Nanobody design against LYR motif-containing protein 2

The target was LYR motif-containing protein 2 from Gastropoda.

Target sequence: MQFILRSEVLKLYRSFLRLSYKVEDKARRKELQYWIRSDFDSNKNHTEEEVIKMAISRGKLSLRELEQTIMIAK

Starting nanobody, numbered sequentially along the chain: QVQLQESGGGLVQAGGSLRLSCAASGSFLRIERMGWYRQAPGKQRELVAHSKSGEPDKYADSVKGRFTISRDNAKNTVYLQMNSLKPEDTAVYYCNAEAQFLLSPNEEYWGQGTQVTVSS

Here is the predicted structure of the unmutated complex.
């Protein structure tokens, strides 16, 4: 279970990075990538299953909202 | 990381009105709650109003019917419309937000404050 959940965490962060390259402004893009890396560092080493599940839930909502934000800001 | 910027404070006569604004600077946040606190000299900071998604707005008893909180989620901005101002409303008004970013849990943020002075 934890192995699968940590794989999901990595998948989410890769998706955030992929989305970041759709931000046209270089300064805003670099700022977003810095925040993604900082958030990854804060969440990469969780070991408690419930903590990881809640992080994944928050991440899925944030990914959806980030997609919408980037599409509008274009 | 998250920075809150207040504006709209100033000097106003009793009975007058002011509108405070607070924008969360920084990109791509999910804000759960935004609100306003105030602190008069020599007193403790007190809640004035807050707006939380999916819940009714909350107000301190001393401002009910006079103050109105509102949010513009597209701009990550909260407003406080202050009507029928009294000298007792004189304080530094602080913006407060509870926000979530990516996978991290909610964190609380505070602005620097904006002075509101109500003269007789």
């Amino acid at each position: 279970m934890q192995f699968i959940l940590r794989s999901e965490v990595l998948k989410l962060y890769r998706s955030f990075l992929r989305l970041s390259y759709k931000v046209e402004d270089k300064a805003r893009r670099k700022e977003l990538q810095y925040w993604i890396r900082s958030d990854f560092d804060s969440n990469k080493n969780h070991t408690e299953e419930e903590v990881i599940k809640m992080a994944i839930s928050r991440g899925k909502l944030s990914l959806r909202e980030l997609e919408q934000t980037i599409m509008i800001a274009k | 990381q998250v920075q809150l910027q207040e504006s709209g404070g100033g000097l106003v006569q009793a009975g007058g009105s002011l509108r405070l604004s607070c924008a969360a600077s920084g990109s791509f946040l999910r804000i759960e709650r935004m609100g306003w606190y105030r602190q008069a000299p020599g007193k403790q900071r007190e809640l004035v109003a807050h707006s939380k998604s999916g819940e009714p707005d909350k107000y301190a008893d001393s401002v009910k019917g006079r103050f109105t909180i509102s949010r513009d989620n597209a701009k990550n901005t909260v407003y406080l419309q202050m009507n029928s101002l009294k000298p007792e409303d004189t304080a530094v008004y602080y913006c407060n937000a509870e926000a979530q970013f990516l996978l991290s849990p909610n964190e609380e943020y505070w602005g620097q404050g904006t002075q509101v002075t109500v003269s007789s």

All structures and all outcomes described here, whether gains, losses or ties, are computed estimates rather than measurements.

Trial 1. The binder edits p.Ser27Asp, p.Ser104Asn and p.Pro105Asn were together predicted to be strongly deleterious, leaving the starting design as the incumbent. In CDR3, Ser104 had hydrogen-bonded to target Asp39, Asn43 and Arg58, and Pro105 had rested against Arg58. Ser27 in CDR1 had only grazed the target. The variant could not be placed reliably, although losing proline's rigidity may have loosened CDR3.

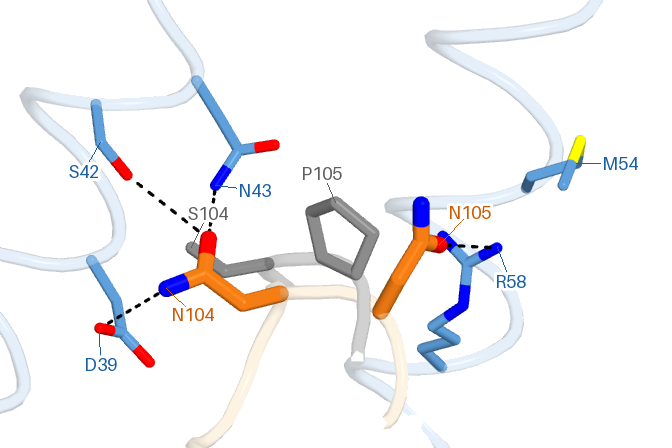
Edits p.Ser104Asn and p.Pro105Asn near target Asp39, Asn43 and Arg58, with old side chains gray, new ones orange and target residues blue. The close-ups each come from a single predicted structure, whose polar contacts are dashed; a bond that most other predictions lack is treated as absent in the text.

Trial 2. Combining p.Phe28Tyr, p.Phe101Tyr and p.Pro105Ile ranked far lower than the incumbent. Binder Phe28 had lain against target Leu32, Leu66 and Thr69, and Phe101 against Trp35 and Asp39. No dependable binding mode emerged. Tyrosine hydroxyls may be costly to bury on this largely nonpolar surface, but the proline was replaced too.

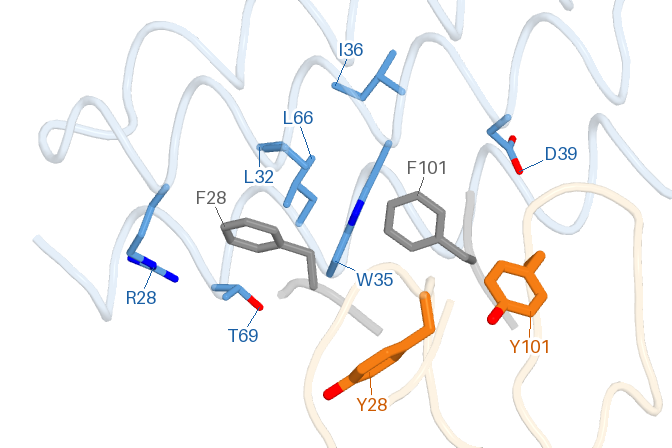
Edits p.Phe28Tyr and p.Phe101Tyr, overlaid on the earlier design's pose, near target Leu32, Trp35, Asp39 and Leu66.

Trial 3. The pair p.Ser53Lys and p.Leu103Met was expected to enhance affinity and became the incumbent. In CDR2, where serine had made no lasting contact, Lys53 formed a salt bridge with target Glu65. Met103 kept leucine's packing on target Val9, Leu12 and Ala55 and its backbone bonds to Asp39 and Arg58, but exchanged Tyr13, Phe16 and Gly59 for Asn43. Binder Leu102 lost its backbone bond to target Gly59. The charge pair, methionine's flexible fit, or both may have outweighed that loss.

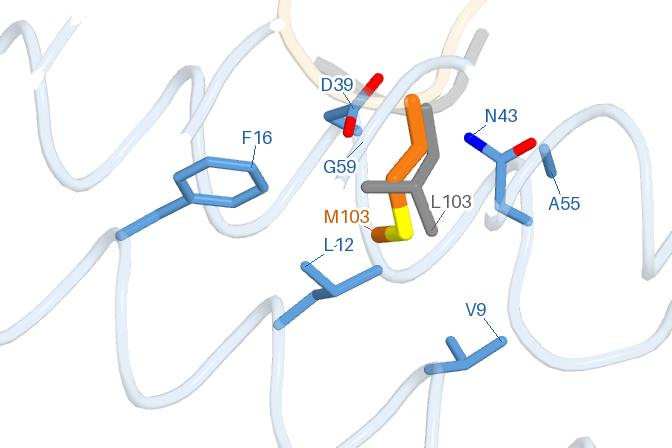
Edit p.Leu103Met among target Val9, Leu12, Asn43 and Ala55.

Trial 4. With p.Lys53Leu, p.Phe101Asn and p.Leu102Arg, predicted affinity fell sharply, and the variant was dropped. Its position on the target was uncertain. The edits removed the charge that paired with target Glu65, the ring covering Leu32, Trp35 and Ile36, and the leucine against Phe16 and Ile36. Polar side chains probably suited that hydrophobic patch poorly, though no edit was isolated.

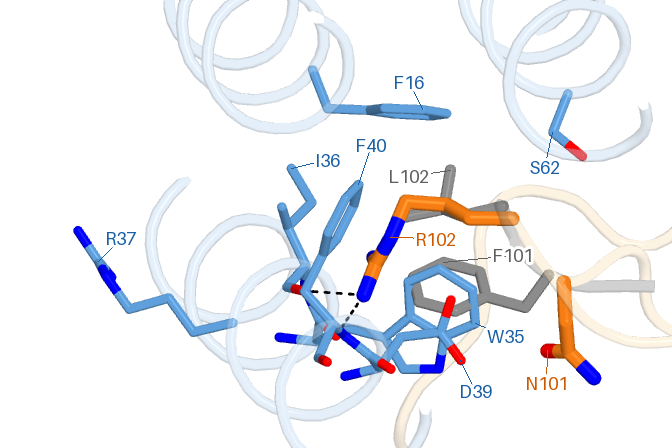
Edits p.Leu102Arg and p.Phe101Asn near target Phe16, Trp35, Ile36 and Asp39.

Trial 5. The single edit p.Leu102Gly was predicted to be beneficial and was carried forward. Glycine gave up packing on target Phe16, Ile36 and Asp39, but kept the backbone bond to Ser62 and restored the one to Gly59. Binder Phe101 now reached target Phe16, while Phe28 gained Glu31 and Leu29 gained Trp35. Removing the side chain apparently let the loop settle closer. That came at the expense of binder Arg30's salt bridge to target Glu65, Gln1's contact with Trp35 and Gln100's with Arg58.

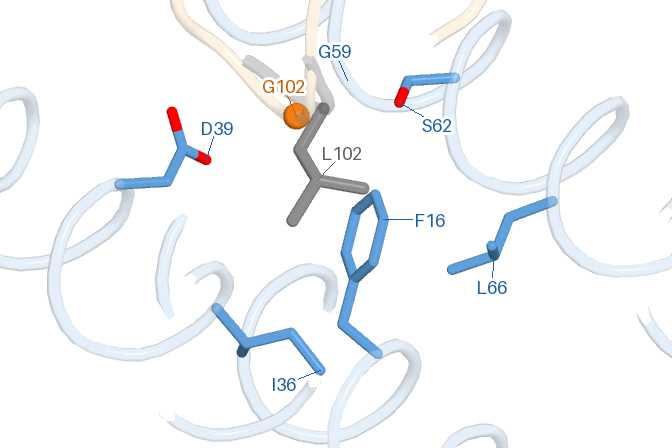
Edit p.Leu102Gly near target Phe16, Ile36, Gly59 and Ser62.

Trial 6. A variant carrying p.Ser27Thr, p.Lys52Thr and p.Ser104Asn ranked higher and replaced the incumbent. Binder positions 27 and 52 had no stable contact before or after, and Asn104 reproduced serine's hydrogen bonds to target Asp39, Asn43 and Arg58. Binder Met103 shifted its packing from target Phe40 to Asp39. These contacts did not explain the gain, but Asn104, also present in trial 1, was evidently acceptable in this background.

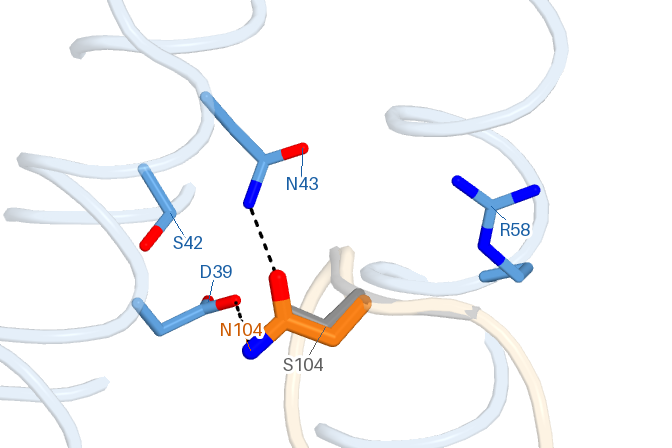
Edit p.Ser104Asn beside target Asp39, Ser42, Asn43 and Arg58.

Trial 7. In CDR1, p.Leu29Phe was expected to enhance affinity, and the edit was kept. Both side chains lay against target Trp35, and the binder's framework residue Gln1 regained contact with that tryptophan. A flat aromatic ring plausibly covered the indole better than a branched aliphatic group had.

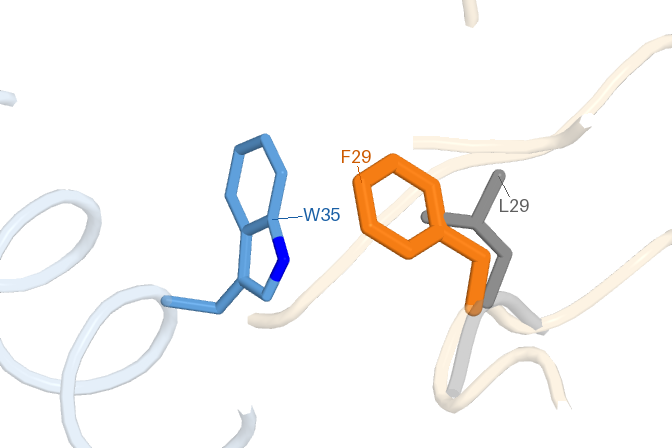
Edit p.Leu29Phe beside target Trp35.

Trial 8. The reversion p.Thr27Ser ranked lower, so threonine stayed. Binder Thr27 had at most brushed target Arg28 and Thr69, and serine held no contact. Next door, binder Gly26 lost its backbone hydrogen bond to target Arg28. Threonine's branched side chain may therefore have helped by shaping CDR1 more than by touching the target.

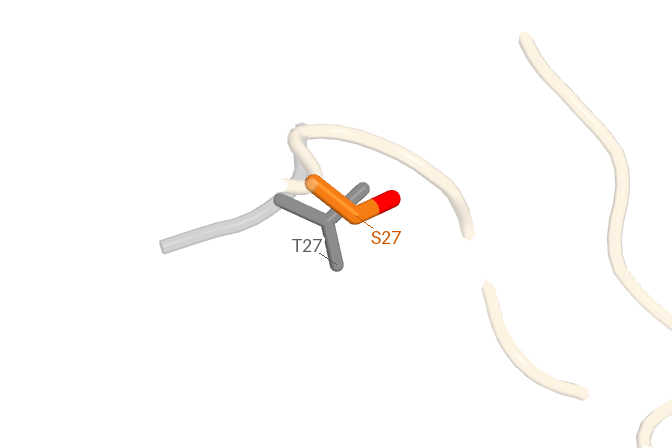
Edit p.Thr27Ser, with no target residue near enough to be drawn.

Trial 9. Another reversion, p.Met103Leu, was predicted to be deleterious and was not kept. Leucine retained the backbone bonds and the packing on target Val9, Asn43 and Ala55, but traded Leu12 and Asp39 for Tyr13 and Gly59. The two residues are similarly hydrophobic, so methionine's longer, unbranched shape probably fitted this pocket better. This suggested that Met103 had contributed in trial 3.

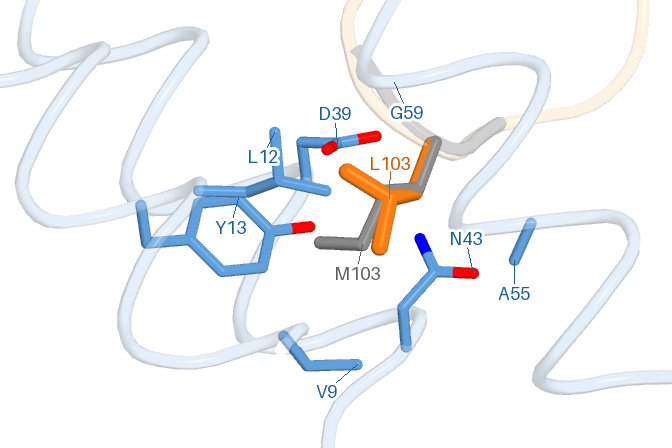
Edit p.Met103Leu among target Val9, Leu12, Tyr13 and Ala55.

Trial 10. Together, p.Gly102Asp and p.Pro105Ala were expected to reduce affinity greatly, and the incumbent stood. Binder Gly102 had bonded through its backbone to target Gly59 and Ser62, and Pro105 had leaned on Arg58. The variant yielded no trustworthy complex. A carboxylate near target Asp39 and the nonpolar Phe16 and Ile36 would plausibly be unfavorable, but the loss of proline could also have been responsible.

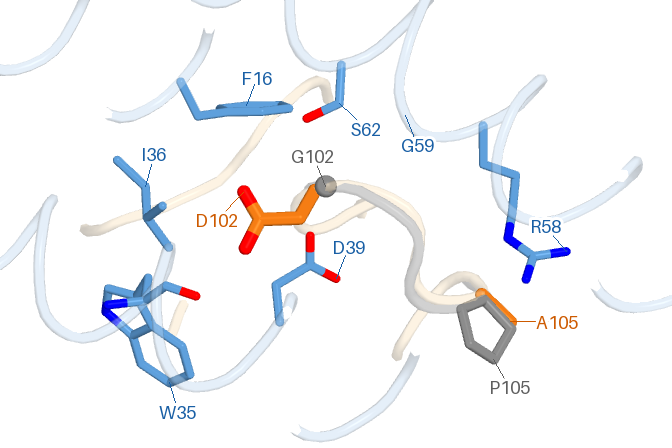
Edits p.Gly102Asp and p.Pro105Ala, overlaid on the earlier design's pose, near target Phe16, Asp39, Arg58 and Gly59.

Trial 11. The set p.Gly26Val, p.Gly102Ser and p.Asn104Arg ranked far lower and was discarded. Binder Val26 lacked glycine's bond to target Arg28. Ser102 kept the backbone bonds and added a hydrogen bond to target Asp39, but neighboring Phe101 came away from Phe16 and Asp39. Arg104 lay on target Trp35 and Asp39, giving up the hydrogen bonds to Asp39 and Asn43. Even a small side chain at 102 may have displaced Phe101, although the effects could not be separated.

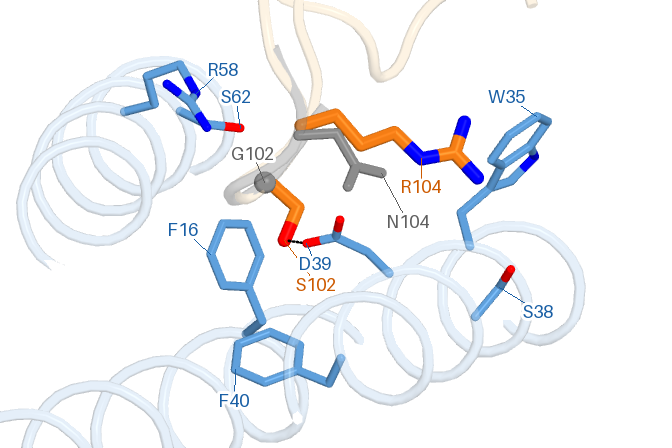
Edits p.Gly102Ser and p.Asn104Arg near target Phe16, Trp35, Asp39 and Arg58.

Trial 12. The CDR1 edit p.Arg30Lys was predicted to be deleterious, and arginine was retained. It had stretched across target Leu61, Ser62 and Glu65, whereas lysine contacted only Glu65. Lys30 formed a salt bridge there, but binder Lys53 lost its own, so the charge pair merely moved. Binder Gly26 also lost target Arg28, and Phe28 lost Glu31. Arginine's broader surface seemed to matter beyond its charge.

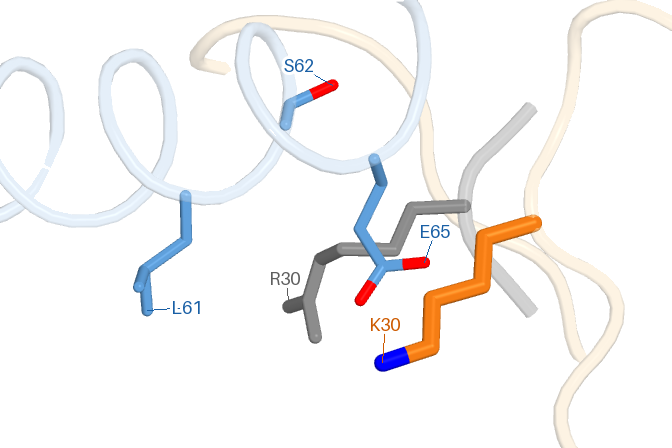
Edit p.Arg30Lys beside target Leu61, Ser62 and Glu65.

Trial 13. Tested alone, p.Asn104Arg was expected to reduce affinity and was not adopted. The backbone bonds to target Asp39 and Arg58 survived, but the side chain bonded to Ser42 instead of Asp39 and Asn43. Binder Pro105 lost target Arg58, and Gly26 lost Arg28. Arginine was probably too long for the site, and it made no salt bridge despite the nearby aspartate.

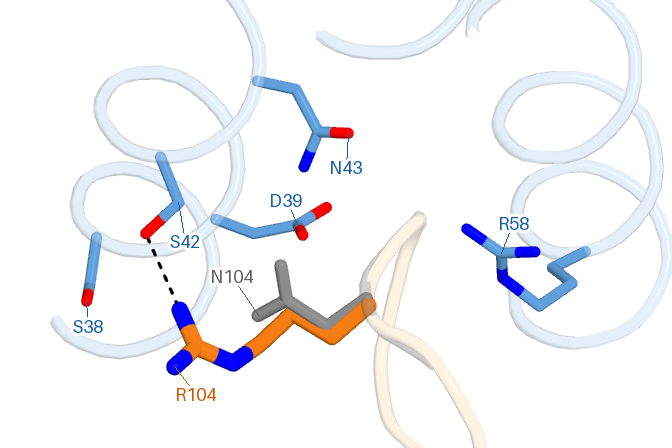
Edit p.Asn104Arg near target Asp39, Ser42, Asn43 and Arg58.

Trial 14. At the same position, p.Asn104His ranked lower than the incumbent, which was unchanged. Histidine kept the backbone bonds and both packed against and hydrogen-bonded to target Asp39, but missed Asn43. Binder Met103 also lost its packing on Asp39. Serine and asparagine had each engaged Asp39 and Asn43 together, while arginine and histidine had not, pointing to a preference for a compact polar residue.

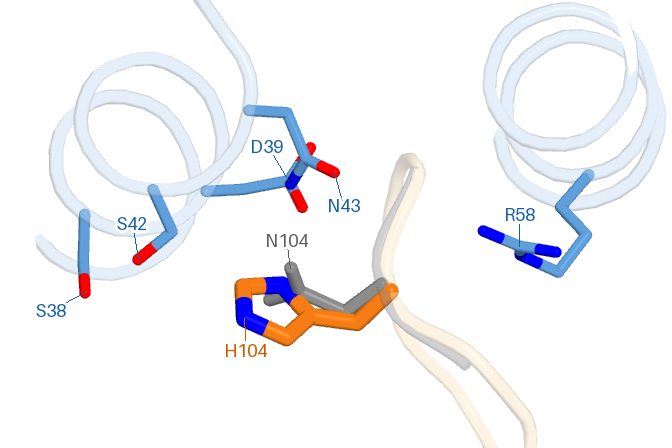
Edit p.Asn104His near target Asp39, Ser42, Asn43 and Arg58.

Trial 15. For p.Phe29Thr, the predicted effect was strongly deleterious, and phenylalanine remained. Threonine still touched target Trp35, though binder Gly26 lost its bond to target Arg28. With phenylalanine ranking above both leucine and threonine, the extent of nonpolar surface against the tryptophan appeared to count for more than simply reaching it.

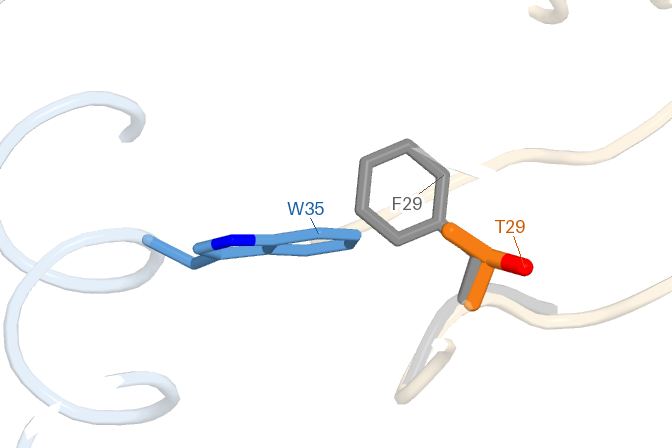
Edit p.Phe29Thr beside target Trp35.

Trial 16. Introducing p.Arg30Tyr, p.Phe101Arg and p.Pro105Phe was expected to reduce affinity severely, and none was carried forward. The complex could not be modelled with confidence. Binder Phe101 had been covering target Phe16, Leu32, Trp35, Ile36 and Asp39, so a charge on that mostly hydrophobic surface was a likely liability. Arg30 and Pro105 had also held contacts, however, leaving the cause unresolved.

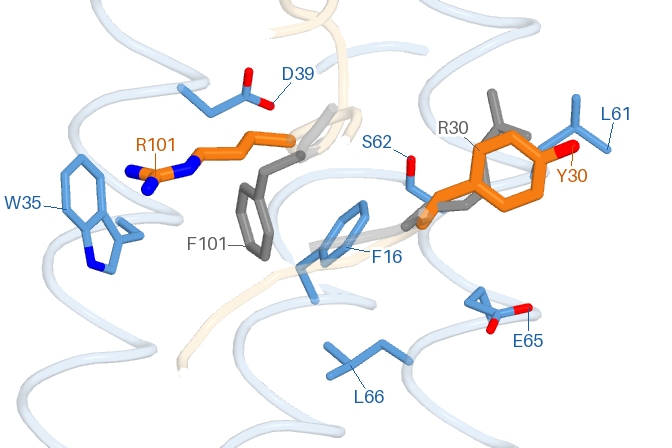
Edits p.Phe101Arg and p.Arg30Tyr near target Phe16, Trp35, Leu61 and Glu65.

Trial 17. On its own, p.Phe28Asp ranked far lower and was set aside. The binder's ring had nestled among target Arg28, Glu31, Leu32 and Leu66, and with aspartate no reliable placement was found. The edit removed nonpolar bulk from between the leucines and probably brought a negative charge close to Glu31, costs that the target's arginine apparently could not offset.

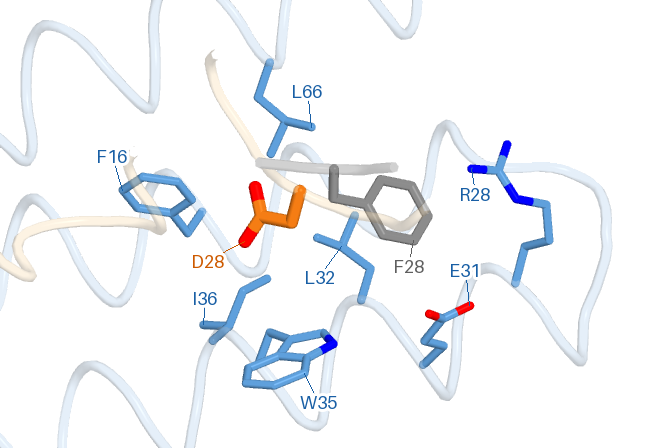
Edit p.Phe28Asp, overlaid on the earlier design's pose, near target Arg28, Glu31, Leu32 and Leu66.

Trial 18. Pairing p.Thr27Ser with p.Met103Ser was predicted to be strongly deleterious, leaving the incumbent in place. No credible pose resulted. Binder Ser27 alone had cost less in trial 8, so the further drop probably came from Ser103, which would be too short and polar to fill the pocket lined by target Val9, Leu12 and Ala55.

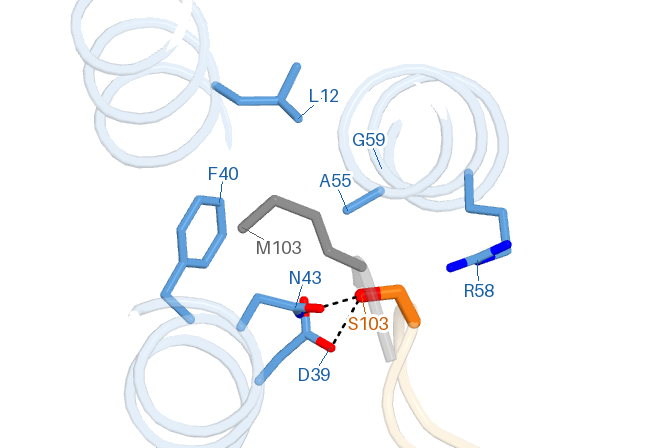
Edit p.Met103Ser near target Leu12, Asp39, Asn43 and Ala55.

Trial 19. The CDR1 edit p.Gly26Glu was predicted to be neutral, and the incumbent was retained. Glycine's backbone hydrogen bond to target Arg28 gave way to a salt bridge with the same residue. One polar link seemingly stood in for the other, with no net gain.

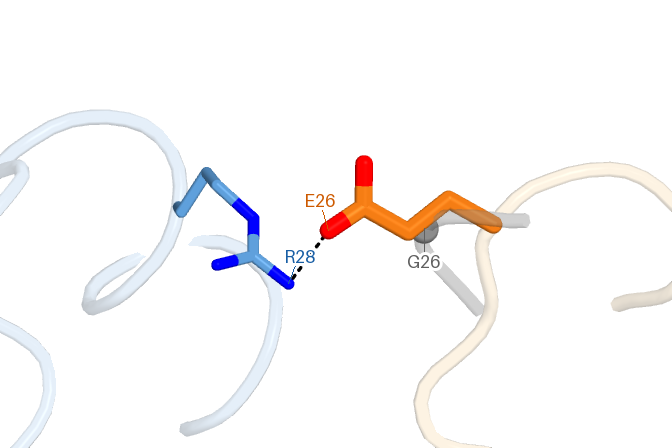
Edit p.Gly26Glu beside target Arg28.

The best design was the one from trial 7, which ranked far higher than the start and had a confidently predicted interface. It carried p.Ser27Thr, p.Leu29Phe, p.Lys52Thr, p.Ser53Lys, p.Leu102Gly, p.Leu103Met and p.Ser104Asn.

Final sequence: QVQLQESGGGLVQAGGSLRLSCAASGTFFRIERMGWYRQAPGKQRELVAHSTKGEPDKYADSVKGRFTISRDNAKNTVYLQMNSLKPEDTAVYYCNAEAQFGMNPNEEYWGQGTQVTVSS

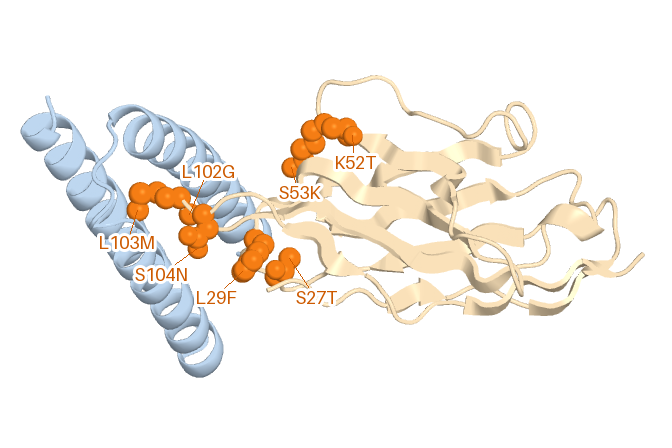
The whole final complex, with the target pale blue, the binder pale orange and side chains that differ from the start as orange spheres.

Against this helical surface, the predictions favored a hydrophobic center supplied by CDR1 and CDR3. Binder Phe28 lay on target Leu32 and Leu66, Phe29 on Trp35, and Phe101 across Phe16, Leu32, Trp35 and Ile36. Position 103 was best filled by methionine, reaching target Val9, Leu12 and Ala55. At 102, glycine was preferred to leucine, with its backbone bonded to target Gly59 and Ser62.

Around that center, the predictions favored a compact polar residue such as asparagine at binder position 104, engaging target Asp39 and Asn43. They also favored arginine at 30, spanning target Leu61, Ser62 and Glu65, and threonine at 27. Binder Lys53 paired with target Glu65, though its benefit was never isolated, and either glycine or glutamate at 26 could engage target Arg28.

The predictions argued against small polar or charged residues at binder positions 28, 29 and 103, and against bulky ones at 104. Every variant replacing Phe101 or Pro105 ranked far lower, but always alongside other edits, so the case for keeping those two was less direct.